Tuning an antibody against a Streptomyces CdiI immunity protein

The starting design is an antibody Fv whose heavy and light chain loops sit across helices and neighboring loops of a CdiI immunity protein domain-containing protein from Streptomyces. All structures and binding outcomes here are computed, not measured.

Target: MAVPHEDLVQMITDILSPKAAVRDRAADTTTDLTSSYSEEDVRVLVRALAAAAALESNQSALEAQLHAISEIDVTGLAHPDDFYYLRQINRETLPEQLEEYLRDLFEE

Starting design: VH: QVQLVQSGAEVKKPGASVKVSCKASGYTFTDYIMNWVRQAPGQGLEWMGEIGPGMGEAYYDEKFQGRVTMTRDTSISTAYMELSRLRSDDTAVYYCARGKTTLWDALLYWGQGTTVTVSS VL: DIQMTQSPSFLSASVGDRVTITCRASQSISSYLAWYQQKPEKAPKRLIYKASSLESGVPSRFSGSGSGTEFTLTISSLQPEDFATYYCQQYFNLPETFGQGTKLEIK

The two are predicted to dock like this:
């Protein structure tokens, strides 16, 4: 496992924190070591980020979560089901910059 | 070549349940959303819900919440839609359908439809 | 939920006519709209996706336009095989929803 299990658990805990500032920083932190993730690490992190994004009301945290998903997706190790919760985001209310993340992930 | 082949017609009494199957071929079954759409005689299309890729998380239209269950068996590439506590107004043709891309797509590939008749 | 309203519900036309069917969304769906053709006893056939993109194998007399809340399907010169029921569908947000349909019949 490329990331120690204890560290992965802490990352997921912070991604799903009740505090927006913690969710925001946790999402940013996931992008620091993308080349070190195993397939299992990628899948768990993308699922956690997608779940957090689906319920997110803070725009800064939401941007950080979508950005992190996009960066981690460059690994090619995520599976389609890891992104499924993103379908629950209401795209009408999304600022254009955030909507663009979803277009880039799923169109073409 | 993508194919969706559904189970045969069903005749049910009110209060019963029906489980319609949709066997998929020609693609990586676990990568795509499977949708269920129904059409009552002489009526329009009604989206019922979907089962997502991978682990099979489902999302149901509110009007079917509590009566519908969508599942899949990945070992035989088959999706299922079960509707319980049937009423006469559940008489319809039930379709499974899939988009062209993995997520966020309209429905391109359709099963042939399964007629479910609910009568006393 | 996003409601899709088609008009007209019923349309009578002659071969060679230009026909237009409209679809209105209760809130913006950007361009995430599809058009389907359905003939009796058959599954729907996708004609248009992403509001204006023609599906492979669909005749060029079919076209789609619009974005946001207002969308149109146009058949530039109606052919005998075009008599069918037409549906729009939004796939922007869950739950996905269809318009009530437009039945196109021979005058």
């Amino acid at each position: 496992m490329a990331v120690p299990h204890e560290d992965l658990v802490q990352m997921i805990t912070d991604i799903l924190s009740p505090k927006a500032a913690v969710r925001d920083r946790a999402a940013d932190t996931t992008t620091d070591l993308t080349s070190s993730y195993s397939e299992e690490d990628v899948r768990v992190l993308v699922r956690a980020l997608a779940a957090a994004a689906a319920l997110e009301s803070n725009q800064s945290a939401l941007e950080a979560q979508l950005h992190a998903i996009s960066e981690i997706d460059v690994t090619g190790l995520a599976h389609p089901d890891d992104f499924y919760y993103l379908r629950q985001i209401n795209r009408e209310t999304l600022p254009e910059q955030l909507e663009e993340y979803l277009r880039d992930l799923f169109e073409e | 070549q993508v194919q969706l082949v559904q189970s045969g017609a069903e005749v049910k009494k009110p209060g019963a349940s029906v489980k319609v199957s949709c066997k998929a071929s020609g693609y990586t079954f676990t990568d795509y959303i499977m949708n269920w759409v129904r059409q009552a005689p002489g009526q329009g299309l009604e989206w019922m819900g979907e089962i997502g890729p991978g682990m099979g998380e489902a999302y149901y239209d509110e009007k079917f919440q509590g009566r519908v269950t969508m599942t899949r068996d990945t070992s035989i590439s088959t999706a299922y839609m079960e509707l319980s506590r049937l009423r006469s107004d559940d008489t319809a043709v039930y379709y499974c359908a899939r988009g062209k891309t993995t997520l966020w797509d309209a429905l391109l590939y359709w099963g042939q439809g399964t007629t479910v008749t609910v009568s006393s | 939920d996003i409601q899709m309203t088609q008009s007209p519900s019923f349309l009578s036309a002659s071969v060679g006519d230009r026909v237009t069917i409209t679809c209105r969304a209760s809130q913006s769906i950007s361009s995430y709209l599809a058009w389907y053709q359905q003939k009796p006893e058959k599954a729907p056939k996708r004609l248009i996706y992403k509001a204006s993109s023609l599906e492979s194998g669909v005749p060029s007399r079919f076209s789609g336009s619009g974005s946001g809340t207002e969308f149109t399907l146009t058949i530039s010169s109606l052919q005998p095989e075009d008599f069918a029921t037409y549906y729009c569908q939004q796939y922007f947000n869950l739950p996905e929803t269809f318009g009530q349909g437009t039945k196109l019949e021979i005058k």

Antibody residues carry H: or L: for the heavy or light chain and are numbered sequentially along each. Target residues have no prefix.

H:Ile33 lies against Tyr84 and Arg87, H:Glu50 hydrogen bonds to Tyr84, and both H:Glu50 and L:Glu96 form salt bridges with Arg87. H:Leu103 and H:Trp104 meet Phe106, while L:Phe92 and L:Asn93 follow the target loop from Asn90 to Glu92. Each round mutates the parent, meaning the best design so far.

Round 1: What does L:N93W/L:L94Q do?

Result: Predicted binding is far weaker. In the parent, L:Asn93 hydrogen bonds to Asn90 and the Arg91 backbone, and L:Leu94 rests on Arg87. The variant cannot be placed reliably, so its contacts are unknown, and this round cannot separate the two mutations.

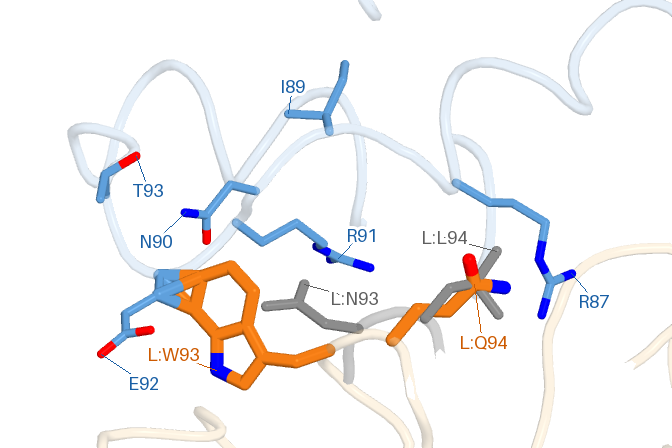
L:N93W/L:L94Q near Arg87, Asn90 and Arg91, with old side chains gray, new ones orange and target residues blue. Only one of the repeated predictions is pictured each time, with dashes for its possible hydrogen bonds; some don't hold up in repeat predictions, and the text doesn't count them.

Round 2: How does H:I33P fare?

Result: It ranks far worse. Isoleucine lies against Tyr84 and Arg87, whereas proline yields no trustworthy model of the complex. Proline has less reach and constrains the backbone, either of which could unsettle this patch.

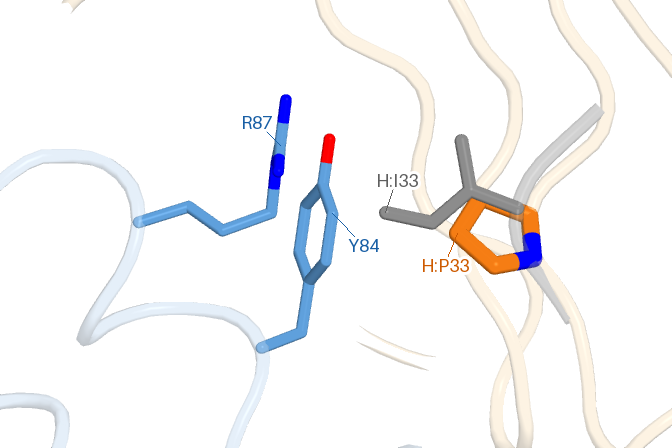
H:I33P laid onto the parent's pose, beside Tyr84 and Arg87.

Round 3: What happens with H:W104Q?

Result: The predicted effect is positive, and this becomes the parent. Tryptophan touches Leu86, Arg87, Arg91 and Phe106. Glutamine keeps Phe106 and hydrogen bonds to Arg91, which loses its bond to L:Tyr32. The H:Leu103 backbone also gains a bond to Arg87. A slimmer, polar side chain may suit these arginines better than a bulky ring.

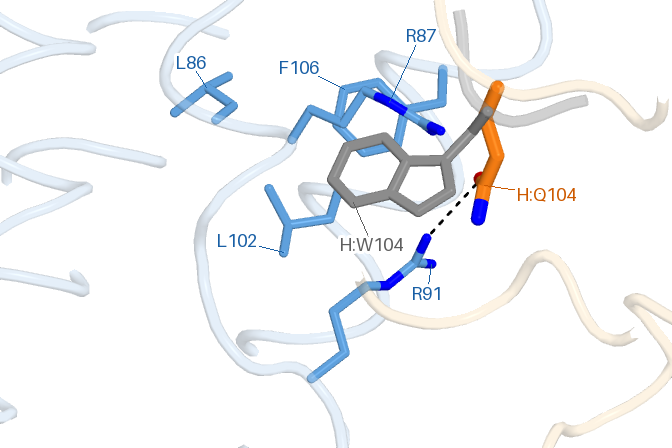
H:W104Q among Leu86, Arg87, Arg91 and Phe106.

Round 4: Does H:T101Y change anything?

Result: It ranks about the same, so the parent stays. Threonine only grazes Glu108, while tyrosine spreads over Pro80, Asp81, Phe83 and Tyr84 and bonds to Arg87 through its backbone. However, H:Pro53 leaves Asp81 and Tyr84, and H:Leu103 leaves Phe83, so gains and losses may cancel.

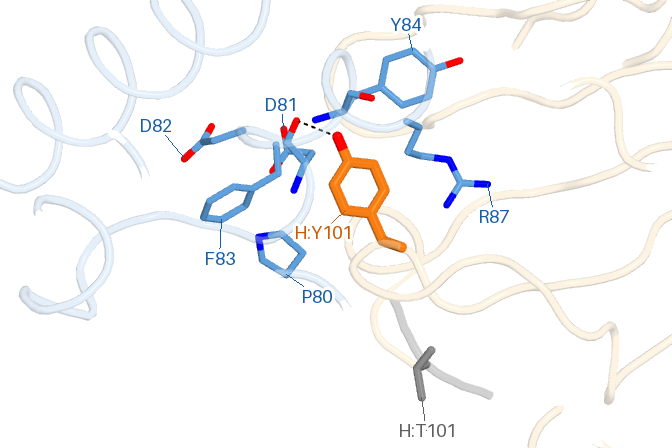
H:T101Y near Pro80, Phe83 and Tyr84, with the parent laid onto the new pose.

Round 5: What about H:T102P/L:N93L?

Result: The pair is expected to hurt. H:Pro102 keeps little of threonine's contact with Pro80. L:Leu93 touches Asn90, but its hydrocarbon side chain cannot reproduce asparagine's hydrogen bonds to Asn90, Glu92 and the Arg91 backbone. Either change could be responsible.

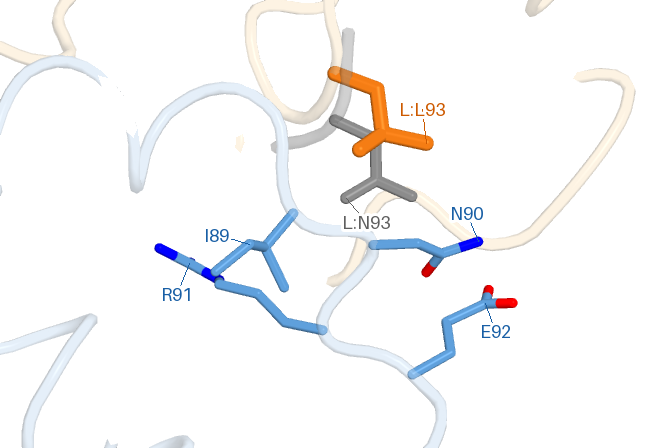
L:N93L beside Asn90, Arg91 and Glu92.

Round 6: Where does H:D31F/L:N93E land?

Result: It ranks far below the parent. H:Asp31 merely brushes Pro80 in the parent, while L:Asn93 bonds to the target loop. Glutamate there might be repelled by Glu92, but the variant has no dependable pose, and the bulky phenylalanine could also contribute.

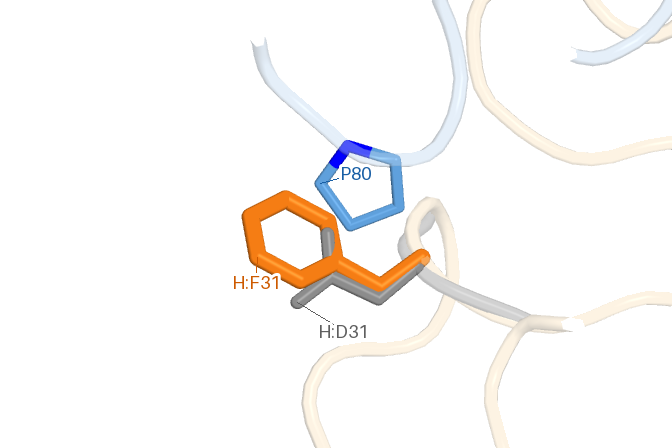
H:D31F laid onto the parent's pose, near Pro80.

Round 7: What comes of H:E57D/L:F92L?

Result: Predicted binding is stronger, and both mutations carry forward. The shorter H:Asp57 preserves contact with Tyr84 and Tyr85, including the hydrogen bond to Tyr85. L:Leu92 stays on Arg91 and trades Glu99 for Glu92, while L:Asn93 settles against Asn90. Smaller side chains may allow a closer fit, though neither earns the credit alone.

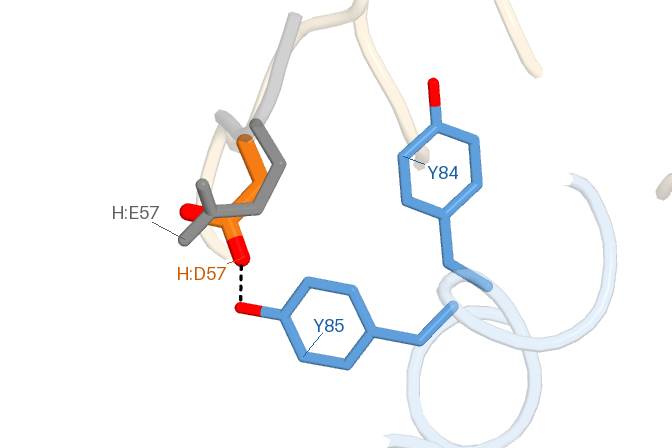
H:E57D beside Tyr84 and Tyr85.

Round 8: How does L:N93W do on its own?

Result: The predicted effect is strongly negative. Asparagine nestles against Asn90 and bonds to Glu92 and the Arg91 backbone, whereas tryptophan again leaves the pose uncertain. This mutation is damaging without L:L94Q, and together with rounds 1, 5 and 6 it suggests that the loop prefers a small, neutral hydrogen bonding partner.

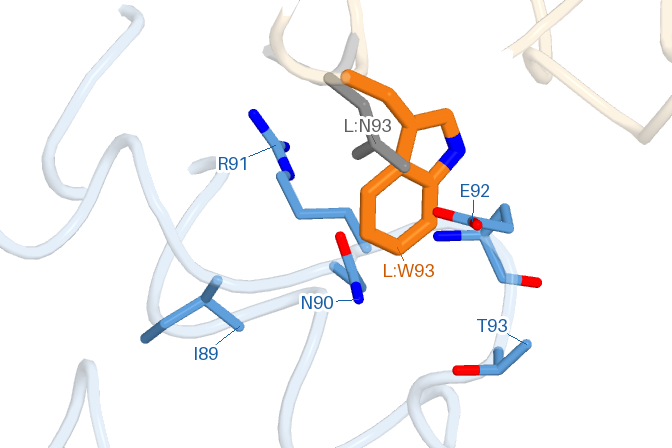
L:N93W laid onto the parent's pose, near Asn90, Arg91 and Glu92.

Round 9: What is the effect of H:L103P?

Result: It is expected to hurt badly. Proline retains leucine's contacts with Phe83 and Phe106 and its backbone bond to Arg87, and even adds packing against Arg87. L:Asn93 loses its packing with Asn90, but the contacts do not explain so large a drop.

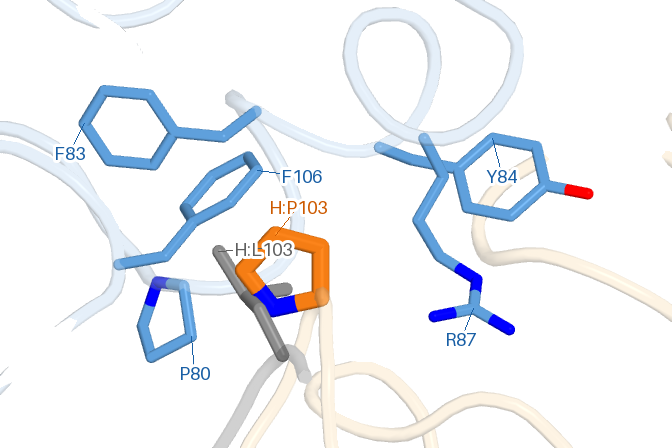
H:L103P among Phe83, Arg87 and Phe106.

Round 10: How does H:G52S/H:M55L compare?

Result: It ranks better and becomes the parent. H:Ser52 rests on Tyr84, which glycine hardly reaches. Methionine only skims Arg47 and Asp81, whereas H:Leu55 lies against both, plus Tyr84 and Tyr85. Although H:Pro53 gives up Asp81 and Tyr84, the pair probably fills this helical surface more snugly.

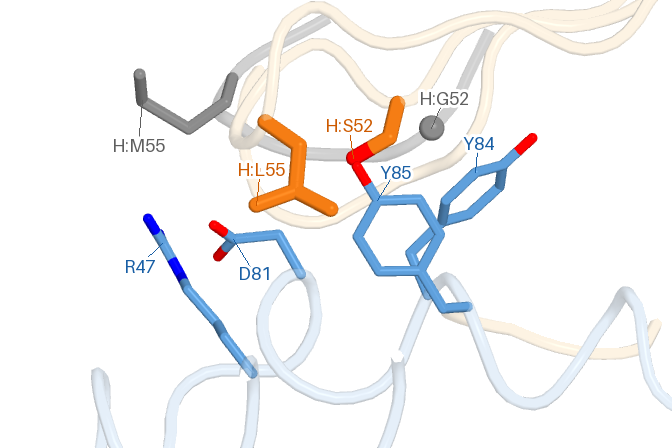
H:G52S/H:M55L with Arg47, Asp81, Tyr84 and Tyr85.

Round 11: What does H:Y59H do?

Result: Predicted binding is essentially unchanged, and tyrosine stays. It leans on Gln88, while the smaller histidine only brushes Gln88 and Tyr84. That contact seems to contribute little.

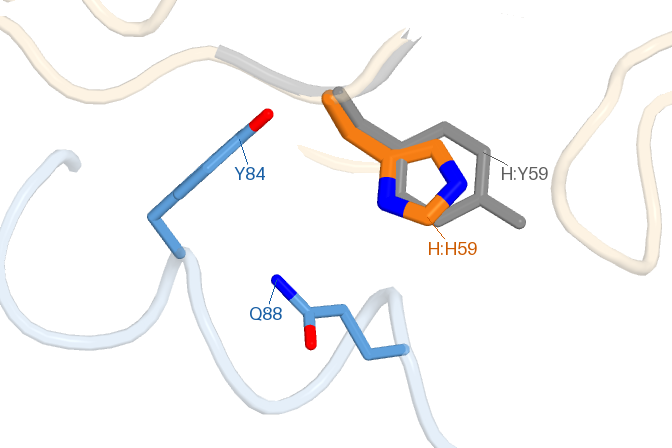
H:Y59H near Tyr84 and Gln88.

Round 12: Does H:G54L make a difference?

Result: Predicted binding falls sharply. Leucine presses on Asp81, which glycine scarcely meets, but H:Asp31 loses Pro80, and H:Thr101 and H:Thr102 lose contacts with Glu108. A greasy side chain is a poor partner for aspartate, and its bulk may shift the antibody.

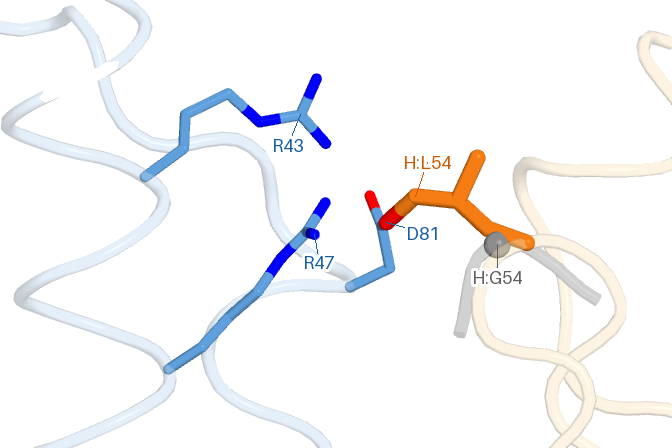
H:G54L near Arg43, Arg47 and Asp81.

Round 13: What happens with H:I33L?

Result: The predicted effect is neutral, leaving the parent in place. Leucine touches Tyr84 and Arg87 just as isoleucine does. Given round 2, this site appears to accept a similarly sized aliphatic side chain, but not proline's ring.

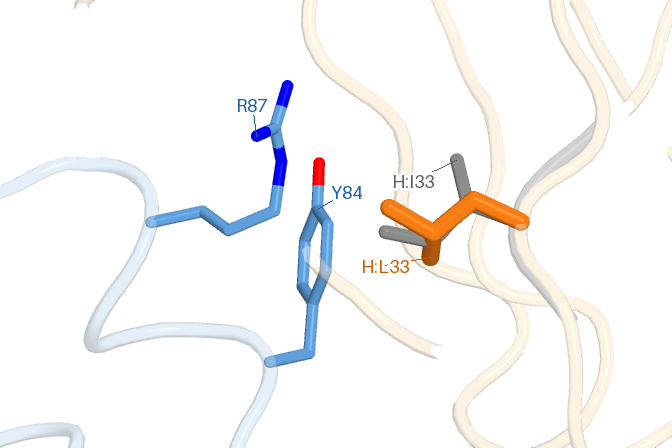
H:I33L beside Tyr84 and Arg87.

Round 14: How does H:G54N fare?

Result: It ranks worse. Asparagine turns glycine's faint touch on Asp81 into packing and a hydrogen bond, yet H:Asp31 again loses Pro80. Since polar and nonpolar replacements both rank lower, glycine's small size or backbone freedom may be what matters.

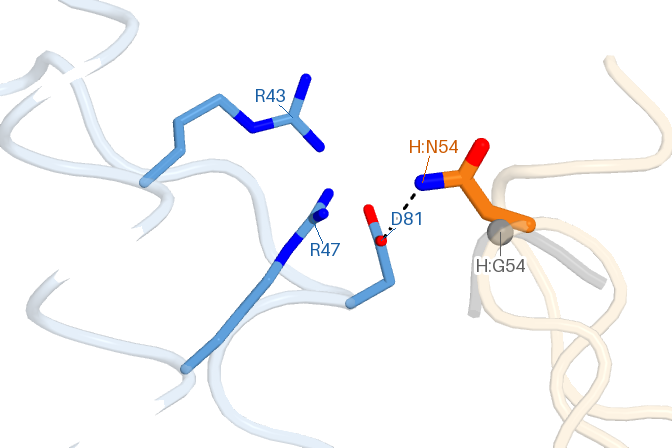
H:G54N near Arg43, Arg47 and Asp81.

Round 15: What about H:L55F/H:L103I?

Result: Modelled binding is much weaker. H:Phe55 keeps Arg47, Tyr84 and Tyr85 but loses Asp81, while H:Ile103 retains leucine's contacts and adds packing on Arg87. Elsewhere, hydrogen bonds to Asp81 appear, but H:Glu50 stops packing against Tyr84 and the H:Thr102 backbone releases Glu108. These mixed changes neither explain the size of the drop nor single out a mutation.

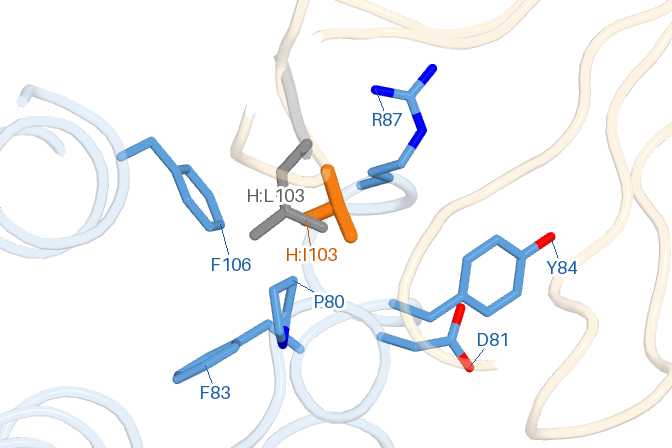
H:L103I among Phe83, Arg87 and Phe106.

Round 16: Where does H:T101H land?

Result: It ranks about level with the parent and is not kept. Histidine maintains threonine's contact with Glu108 and adds a hydrogen bond. As with tyrosine here, extra contact brings no predicted gain.

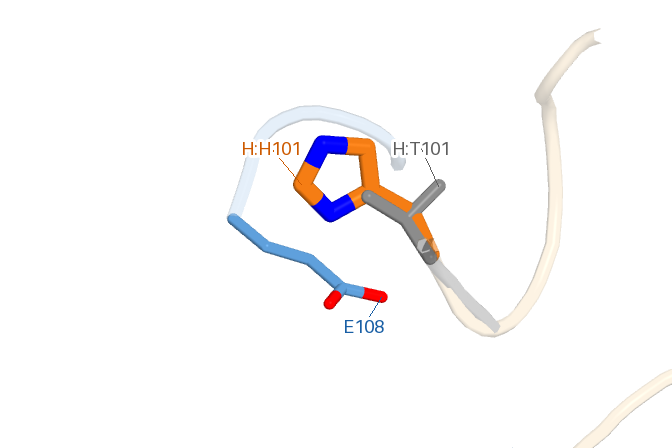
H:T101H beside Glu108.

The best design comes from round 10, carrying H:G52S/H:M55L/H:E57D/H:W104Q/L:F92L. It ranks far better than the start, and its interface is predicted with confidence.

Final design: VH: QVQLVQSGAEVKKPGASVKVSCKASGYTFTDYIMNWVRQAPGQGLEWMGEISPGLGDAYYDEKFQGRVTMTRDTSISTAYMELSRLRSDDTAVYYCARGKTTLQDALLYWGQGTTVTVSS VL: DIQMTQSPSFLSASVGDRVTITCRASQSISSYLAWYQQKPEKAPKRLIYKASSLESGVPSRFSGSGSGTEFTLTISSLQPEDFATYYCQQYLNLPETFGQGTKLEIK

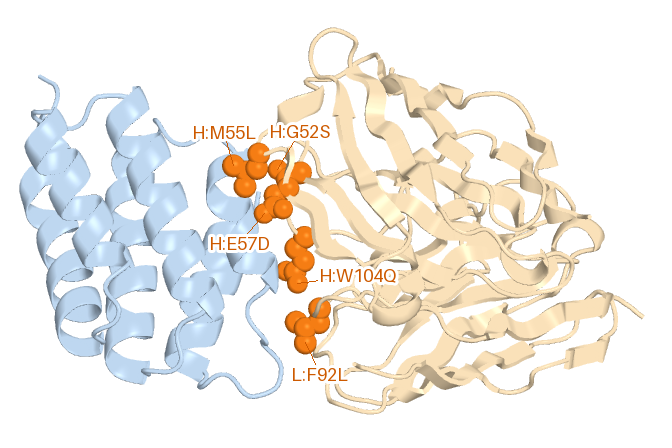
The final complex, with the target pale blue, the antibody pale orange and the mutated side chains as orange spheres.

What does this target want? Along the helix bearing Tyr84 and Arg87, the predictions favor aliphatic packing beside acidic partners. That means isoleucine or leucine at H:33, H:Leu103 against Phe83 and Phe106, and the pair H:Ser52 and H:Leu55 over Tyr84. H:Glu50 and L:Glu96 supply salt bridges to Arg87, though no round tests them.

Around Arg91, the predictions favor neutral amides that hydrogen bond, namely H:Gln104 and L:Asn93. Neighboring L:Leu92 is favored jointly with H:Asp57, which bonds to Tyr85. H:59 and H:101 appear more forgiving.

The predictions argue against proline at H:33 or H:103, replacing H:Gly54 or L:Asn93, and combining H:Phe55 with H:Ile103. They favor preserving the fit of the whole interface, since a new contact at one position can cost others elsewhere.